Antibody binding to a toxin from Aurantimonas sp. 22II-16-19i

A tryptophan lies in a strand of this toxin from Aurantimonas sp. 22II-16-19i, near the chain's first methionine, and an antibody Fv is modeled against the surface around it. All structures here are computed, so every effect on binding is a prediction, not a measurement.

Toxin sequence, possibly a single domain: MKIAWSDEKDAILKQQYGFGFDRVVVALSAERLLDERAHPNRVRYPHQYQWIVEIDGYAWVVPFVRRADGVFFKTMYPSRKATKHYLESRK

Starting Fv: VH: EVQLVESGGGLVQPGGSLRLSCAASGYTSTILFIHWVRQAPGKGLEWVARVNDLINQTSYNQKFKGRFTLSVDNSKNTAYLQMNSLRAEDTAVYYCARNNPRWWGQGTLVTVSS VL: DIQMTQSPSSLSASVGDRVTITCRSSQSITGSDGRNYLHWYQQKPGKAPKLLIYTASRLQSGVPSRFSGSGSGTDFTLTISSLQPEDFATYFCSQSYSSPTTFGQGTKVEIK

In silico complex, binder last:
């Protein structure tokens, strides 16, 4: 499959987090996909989907759109809610 | 909800060939990681092959020595298992499964018999 | 290849019992990242396997909290804290540490 993203967005993410979309590709290749879902705001983002990915022990939300032969990553952000749900033991 | 549906199973003579299909459906369906796993009647699970379509890598259980070939058509959200030189011992239910495997189809039966 | 050995091969238990199933790998399946590449599956008659536990101890979404997993290295355990009638099934462990992926022979759990 082909993976693409905006180089401008990737540069912003690298400044903000110290890494960018290439870490999502690494995590996916290492089988660290935790979940797939439709974007929760379907009114504003009816054609976006989300991968929930583990990076360095934390859950990241990766919104994307499908293309004919791959995906285009829109952004990525860490999620405390997703980290609690997917990565922490229930008590 | 993502669903995986296997098809293409059936009765085939020893030495014959079959192509199995694994169609992914649902609004989030992508052929990112697909496994084929088989289960002979009354037996356990045996891994056959996997594709990581992210990096265009396929891996095979060497037990099958190149008789089986996995491929992906992303435009159809479908993975294929081409099985050649079939033997009676290949009789099994063949499952496709997604990710590690995390989500499984319902299986398709392959019977290899004279 | 990494062999996966389960114990017991079968068991009978009553509703409400605590059930423990073990899985042993022929070599360590703990990666240098500290991750245990050990997974547990449930299979009911005539159905496909269903993932219960991944990476030894993490519960798959939608799986009841009575299921738990533990272990590292070569020795792993699946525990059902209070057996329910719907838990009648065969349970498999698997490793994804090295190719080929391999499965344990299964543990059949029967409800008395």
């Amino acid at each position: 499959m082909k993976i693409a993203w905006s180089d401008e967005k990737d540069a912003i993410l690298k400044q903000q987090y110290g890494f960018g979309f290439d870490r999502v590709v690494v995590a996916l290749s290492a089988e660290r996909l935790l979940d797939e879902r439709a974007h929760p705001n379907r009114v504003r983002y009816p054609h976006q989907y989300q991968w929930i990915v583990e990076i360095d022990g934390y859950a990241w939300v990766v919104p994307f759109v499908r293309r004919a032969d791959g995906v285009f990553f829109k952004t990525m952000y860490p999620s405390r809610k997703a980290t609690k749900h997917y990565l922490e033991s229930r008590k | 909800e993502v669903q995986l549906v296997e098809s293409g199973g059936g009765l085939v003579q020893p030495g014959g060939s079959l192509r199995l299909s694994c169609a992914a459906s649902g609004y989030t369906s992508t052929i990112l990681f697909i496994h084929w796993v088989r289960q002979a009647p009354g037996k356990g699970l045996e891994w056959v092959a996997r594709v990581n379509d992210l990096i265009n890598q396929t891996s095979y259980n060497q037990k099958f020595k190149g008789r089986f070939t996995l491929s992906v058509d992303n435009s159809k959200n479908t993975a294929y298992l081409q099985m050649n030189s079939l033997r009676a011992e290949d009789t099994a239910v063949y499952y496709c499964a997604r990710n590690n495997p995390r989500w499984w189809g319902q299986g398709t039966l392959v019977t290899v018999s004279s | 290849d990494i062999q996966m050995t389960q114990s017991p091969s079968s068991l009978s238990a009553s509703v409400g019992d605590r059930v423990t199933i073990t899985c042993r790998s022929s070599q360590s399946i703990t990666g240098s990242d500290g991750r245990n590449y050990l997974h547990w599956y449930q299979q009911k008659p005539g159905k496909a396997p269903k993932l219960l536990i991944y990476t030894a101890s993490r519960l798959q979404s939608g799986v009841p909290s009575r299921f738990s997993g533990s272990g590292s290295g070569t020795d792993f355990t699946l525990t059902i804290s209070s057996l329910q009638p719907e838990d009648f099934a065969t349970y498999f462990c698997s490793q994804s540490y090295s190719s080929p992926t391999t499965f344990g022979q299964g543990t059949k759990v029967e409800i008395k």

Numbering is sequential along each chain. Antibody residues are marked VH or VL; unmarked ones, such as that tryptophan, W51, belong to the toxin. Each step modifies the reference, the best design so far.

Step 1. The change is S to N at position 29 of VH, where serine's backbone hydrogen-bonds to R66. Predicted affinity is essentially unchanged, and the reference stays. Asparagine hydrogen-bonds to R66 and rests against it, but VH Y27 and VH T28 each give up a contact with Y49, suggesting an even trade.

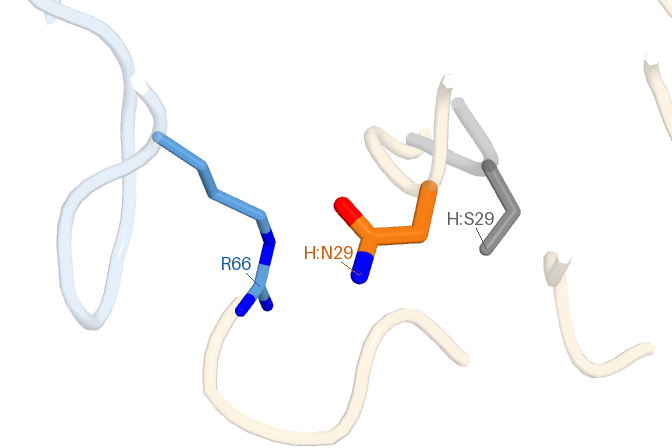
VH S to N at position 29 beside R66, with the old side chain gray, the new one orange and toxin residues blue. Only one of the repeated predictions is pictured each time, with dashes for its possible hydrogen bonds; the text counts only contacts that most of the models share.

Step 2. VL takes S to R at position 96, a serine with no stable toxin contact. The calculation is about neutral, so serine remains. Arginine forms a salt bridge with E31, perhaps offset by contacts lost at Y49 and M1.

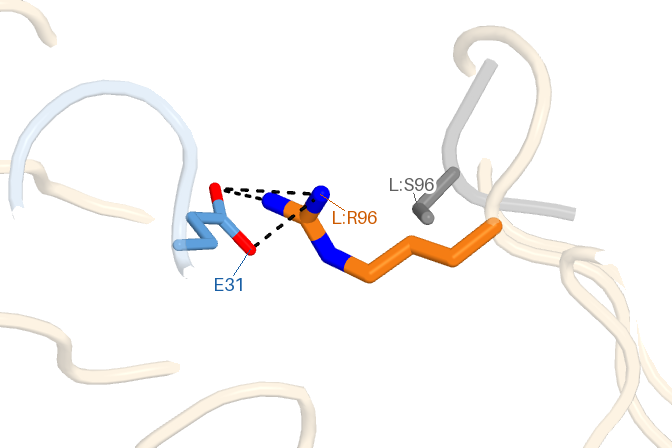
VL S to R at position 96, with E31.

Step 3. Two changes come together: N to W at position 56 of VH and Y to F at position 37 of VL. The original residues only graze M1 and R32, respectively. Predicted affinity decreases, and both are dropped. The complex cannot be modeled reliably, leaving open whether added bulk or the missing hydroxyl is responsible.

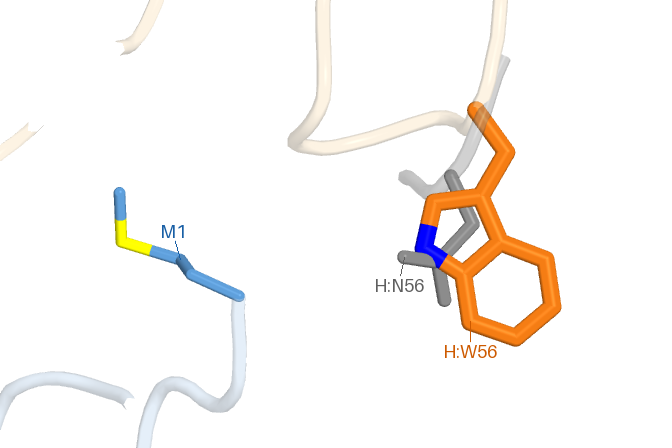
VH N to W at position 56, with M1.

Step 4. Next is R to S at position 102 of VH, where arginine hydrogen-bonds to the L33 backbone. The calculation disfavors the change, and it is discarded. No dependable binding geometry emerges; serine is probably too short to preserve that bond.

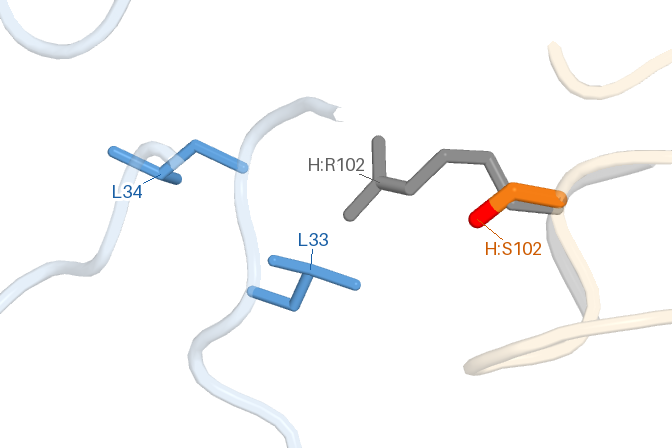
VH R to S at position 102, overlaid on the earlier pose with L33 and L34.

Step 5. VH receives L to S at position 32 and R to L at position 98. The leucine lies against M1 and W51, while the arginine forms a salt bridge with E36. Predicted affinity is lower, so neither change is kept. The pose is uncertain, and losing either hydrophobic contact or charge pairing could explain the result.

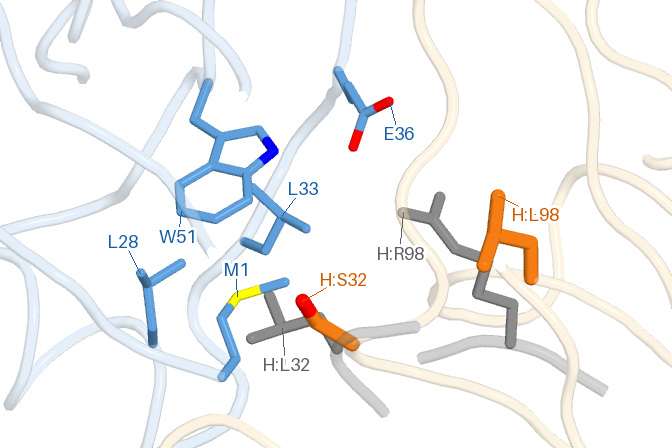
VH L to S at position 32 and R to L at position 98, with M1, W51 and E36.

Step 6. In VL, R to L at position 35 accompanies R to K at position 58. The first arginine pairs with E54 and lies against the like-charged R32; the second brushes Y86 and L87. The pair is disfavored by the calculation and set aside. No reliable pose results. Leucine cannot keep the salt bridge, though lysine may share the blame.

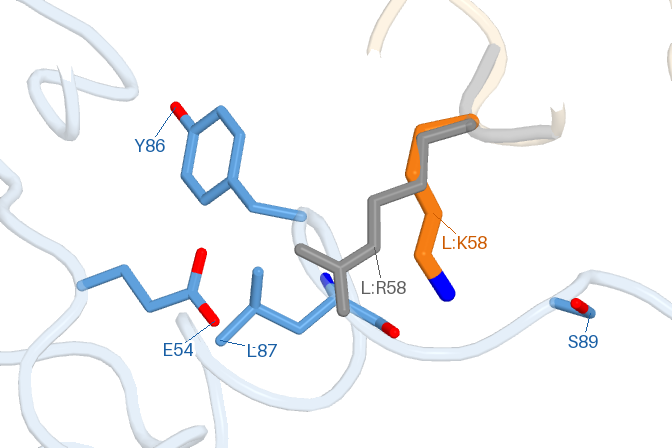
VL R to K at position 58, overlaid on the earlier pose with E54, Y86 and L87.

Step 7. VL takes R to D at position 35, again replacing the arginine beside R32 and E54. Predicted affinity decreases, and arginine stays. The Fv cannot be placed with confidence. Aspartate could attract R32 but would repel E54, so this step and the previous one suggest that pairing with E54 matters more.

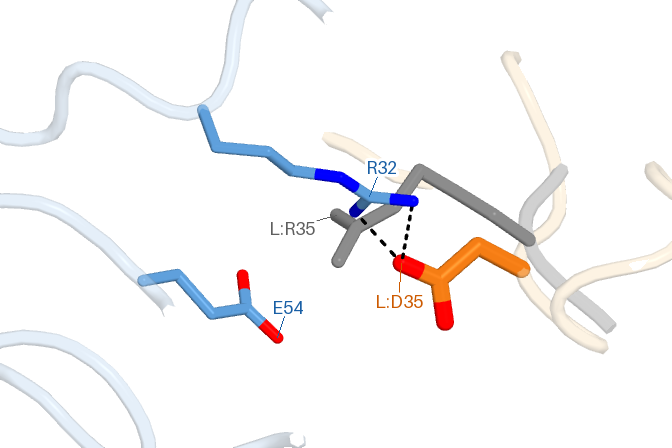
VL R to D at position 35, with R32 and E54.

Step 8. The change is F to V at position 33 of VH, where the ring rests on L28. Predicted affinity increases, making this the reference. Valine has no stable toxin contact here, but VH Y27 gains R37 and VH W103 gains D35, while VH D53 loses some contact with M1. A smaller side chain may let the surfaces settle together.

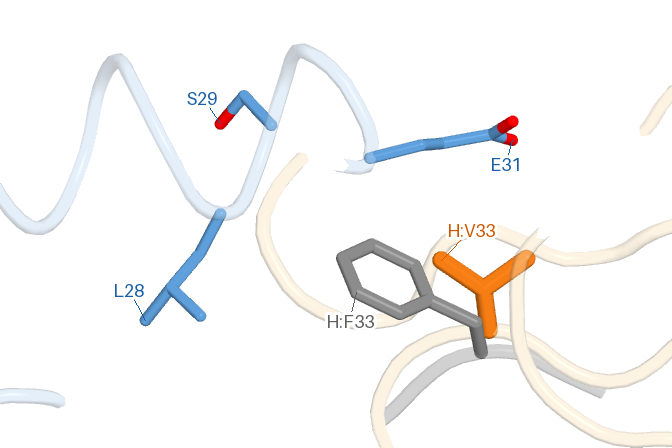
VH F to V at position 33, with L28, S29 and E31.

Step 9. VH takes I to M at position 34, which makes no lasting toxin contact. Predicted affinity is much higher, and the change carries forward. Methionine also stays off the toxin, yet VH N99 now meets E31 and VH W103 meets L34. This position usually faces the antibody core, so repacking may reposition the binding loops.

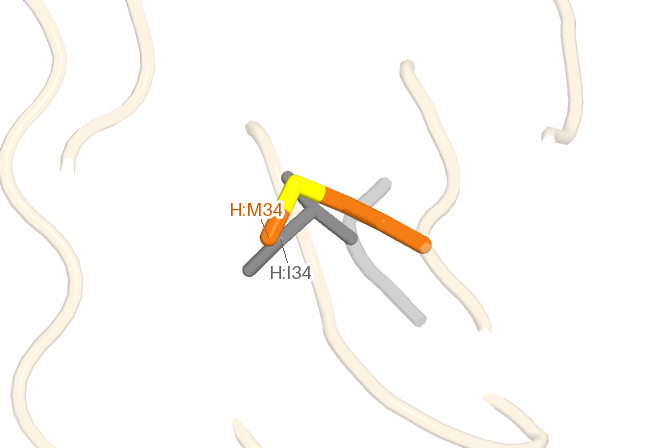
VH I to M at position 34, with no toxin residue close enough to draw.

Step 10. VH receives G to Y at position 26 and P to L at position 101; neither original residue steadily touches the toxin. The calculation favors the pair, and both join the reference. The new residues make no stable toxin contact either, so contacts do not explain the gain, and neither change can be credited alone.

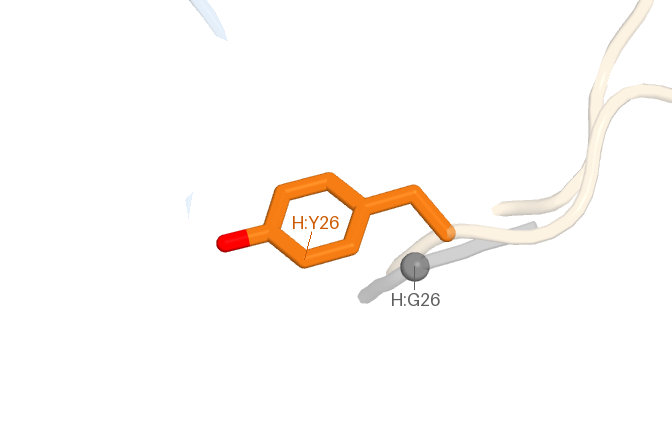
VH G to Y at position 26, with no toxin residue close enough to draw.

Step 11. The change is N to W at position 99 of VH. Asparagine nestles against E31 and L33, hydrogen-bonding to their backbones. Predicted affinity is lower, and the reference stands. Tryptophan touches both and reaches L28, but loses the hydrogen bonds, while VH Y27 slips from R37 and Y49. Extra surface apparently cannot replace the polar fit.

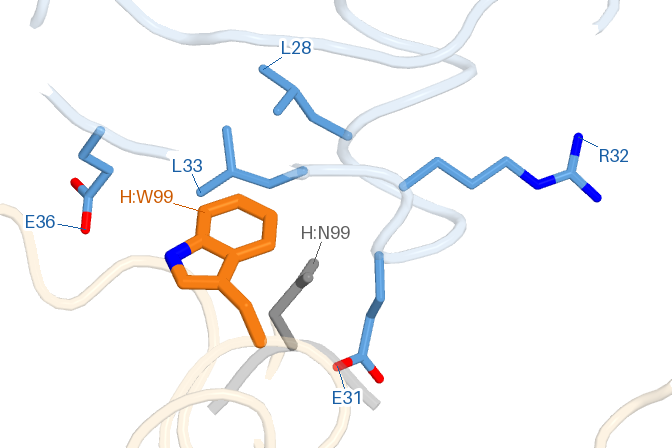
VH N to W at position 99, with L28, E31 and L33.

Step 12. VH takes N to H at position 99, replacing the same partner of the E31 and L33 backbones. The calculation disfavors histidine, so asparagine stays. The ring touches L28, E31 and L33 without those hydrogen bonds, and VL Y37 loses its bond to R32. Polarity alone seems insufficient without the amide's geometry.

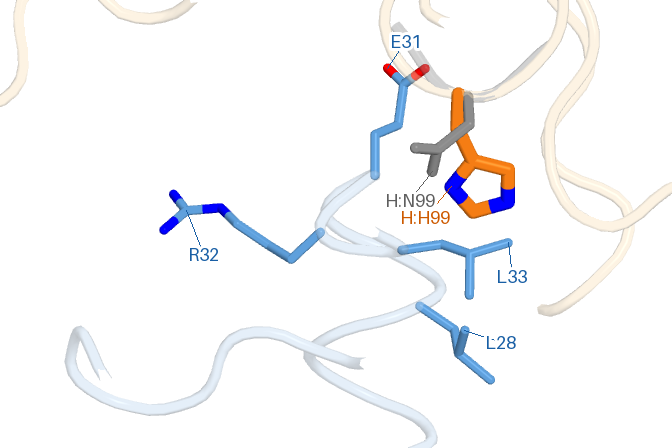
VH N to H at position 99, with L28, E31 and L33.

Step 13. VH combines L to M at position 32, the contact with M1 and W51, and N to T at position 99, the contact with E31 and L33. Predicted affinity decreases, and neither is retained. Methionine keeps leucine's partners and adds L28; threonine keeps asparagine's but forfeits the backbone hydrogen bonds. That loss is a plausible cause, although the changes are not separated.

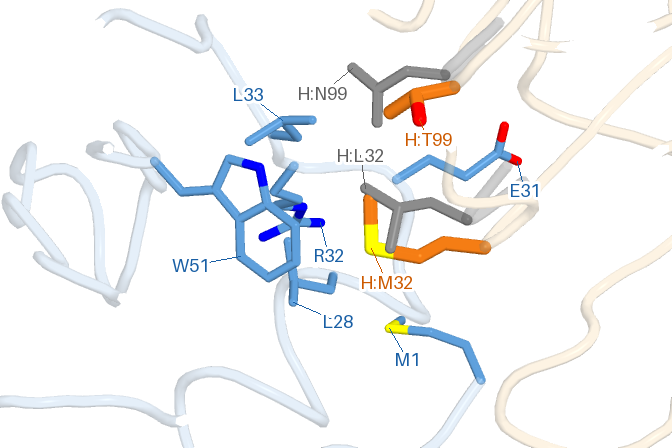
VH L to M at position 32 and N to T at position 99, with M1, W51, E31 and L33.

Step 14. Next is V to W at position 33 of VH, where valine by now touches E31. Predicted affinity decreases sharply, so valine remains. Tryptophan hydrogen-bonds to the L28 and S29 backbones, but VH T30 and VH L32 leave M1, and VH N52 loses its bond to the S29 backbone. As with phenylalanine, a large ring probably displaces neighboring contacts.

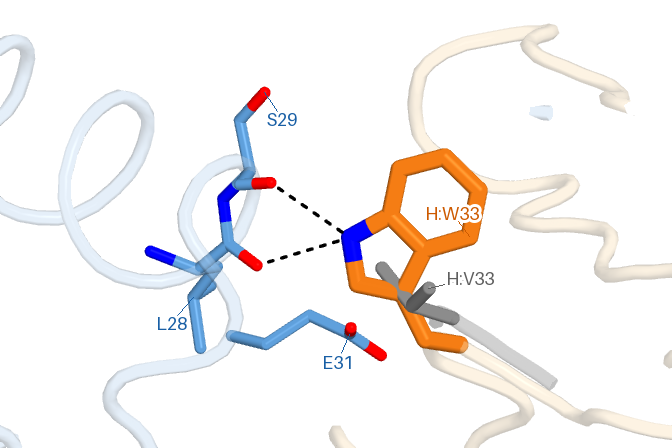
VH V to W at position 33, with L28, S29 and E31.

Step 15. N to P at position 100 of VH accompanies S to D at position 57 of VL. The asparagine touches E31 and hydrogen-bonds to it through its own backbone; the serine hydrogen-bonds to S89 and, backbone to backbone, to R90. The pair is strongly disfavored by the calculation and dropped. Proline, lacking a backbone NH, touches E31 without the bond, and aspartate merely skims S89. Either loss could be responsible.

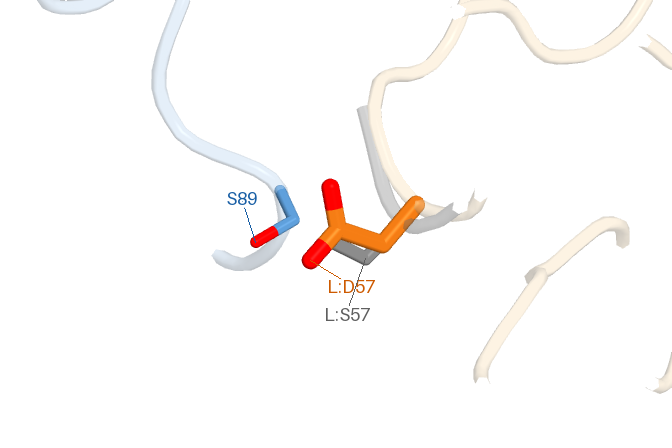
VL S to D at position 57, with S89.

The best design is the reference from step 10, carrying VH Y26, VH V33, VH M34 and VH L101. Its interface is confidently modeled, and its predicted affinity is far higher than at the start.

Final Fv: VH: EVQLVESGGGLVQPGGSLRLSCAASYYTSTILVMHWVRQAPGKGLEWVARVNDLINQTSYNQKFKGRFTLSVDNSKNTAYLQMNSLRAEDTAVYYCARNNLRWWGQGTLVTVSS VL: DIQMTQSPSSLSASVGDRVTITCRSSQSITGSDGRNYLHWYQQKPGKAPKLLIYTASRLQSGVPSRFSGSGSGTDFTLTISSLQPEDFATYFCSQSYSSPTTFGQGTKVEIK

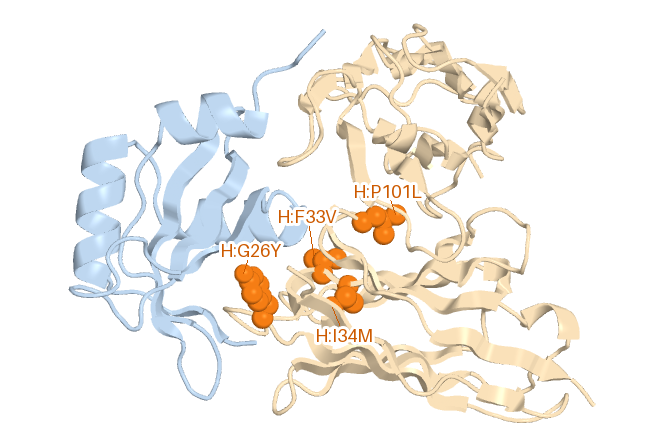
The final complex, with the toxin pale blue, the Fv pale orange and side chains that differ from the start as orange spheres.

On this toxin, the predictions favor precise polar contacts along the E31–L33 loop: an amide at VH 99 and arginine at VH 102 to engage its backbone, with VH N100 bonding to E31. The favored design also pairs VH R98 with E36 and VL R35 with E54, covers M1 and W51 with hydrophobic VH L32, and holds S89 and R90 with small, polar VL S57. Of these, only VH 99, VH 102 and VL 35 are changed in isolation.

The calculation also prefers compact valine at VH 33 and methionine behind the interface at VH 34. It argues against rings at VH 33 or VH 99, an acid at VL 35 and sacrificing backbone hydrogen bonds. An added salt bridge to E31 does not by itself promise higher predicted affinity.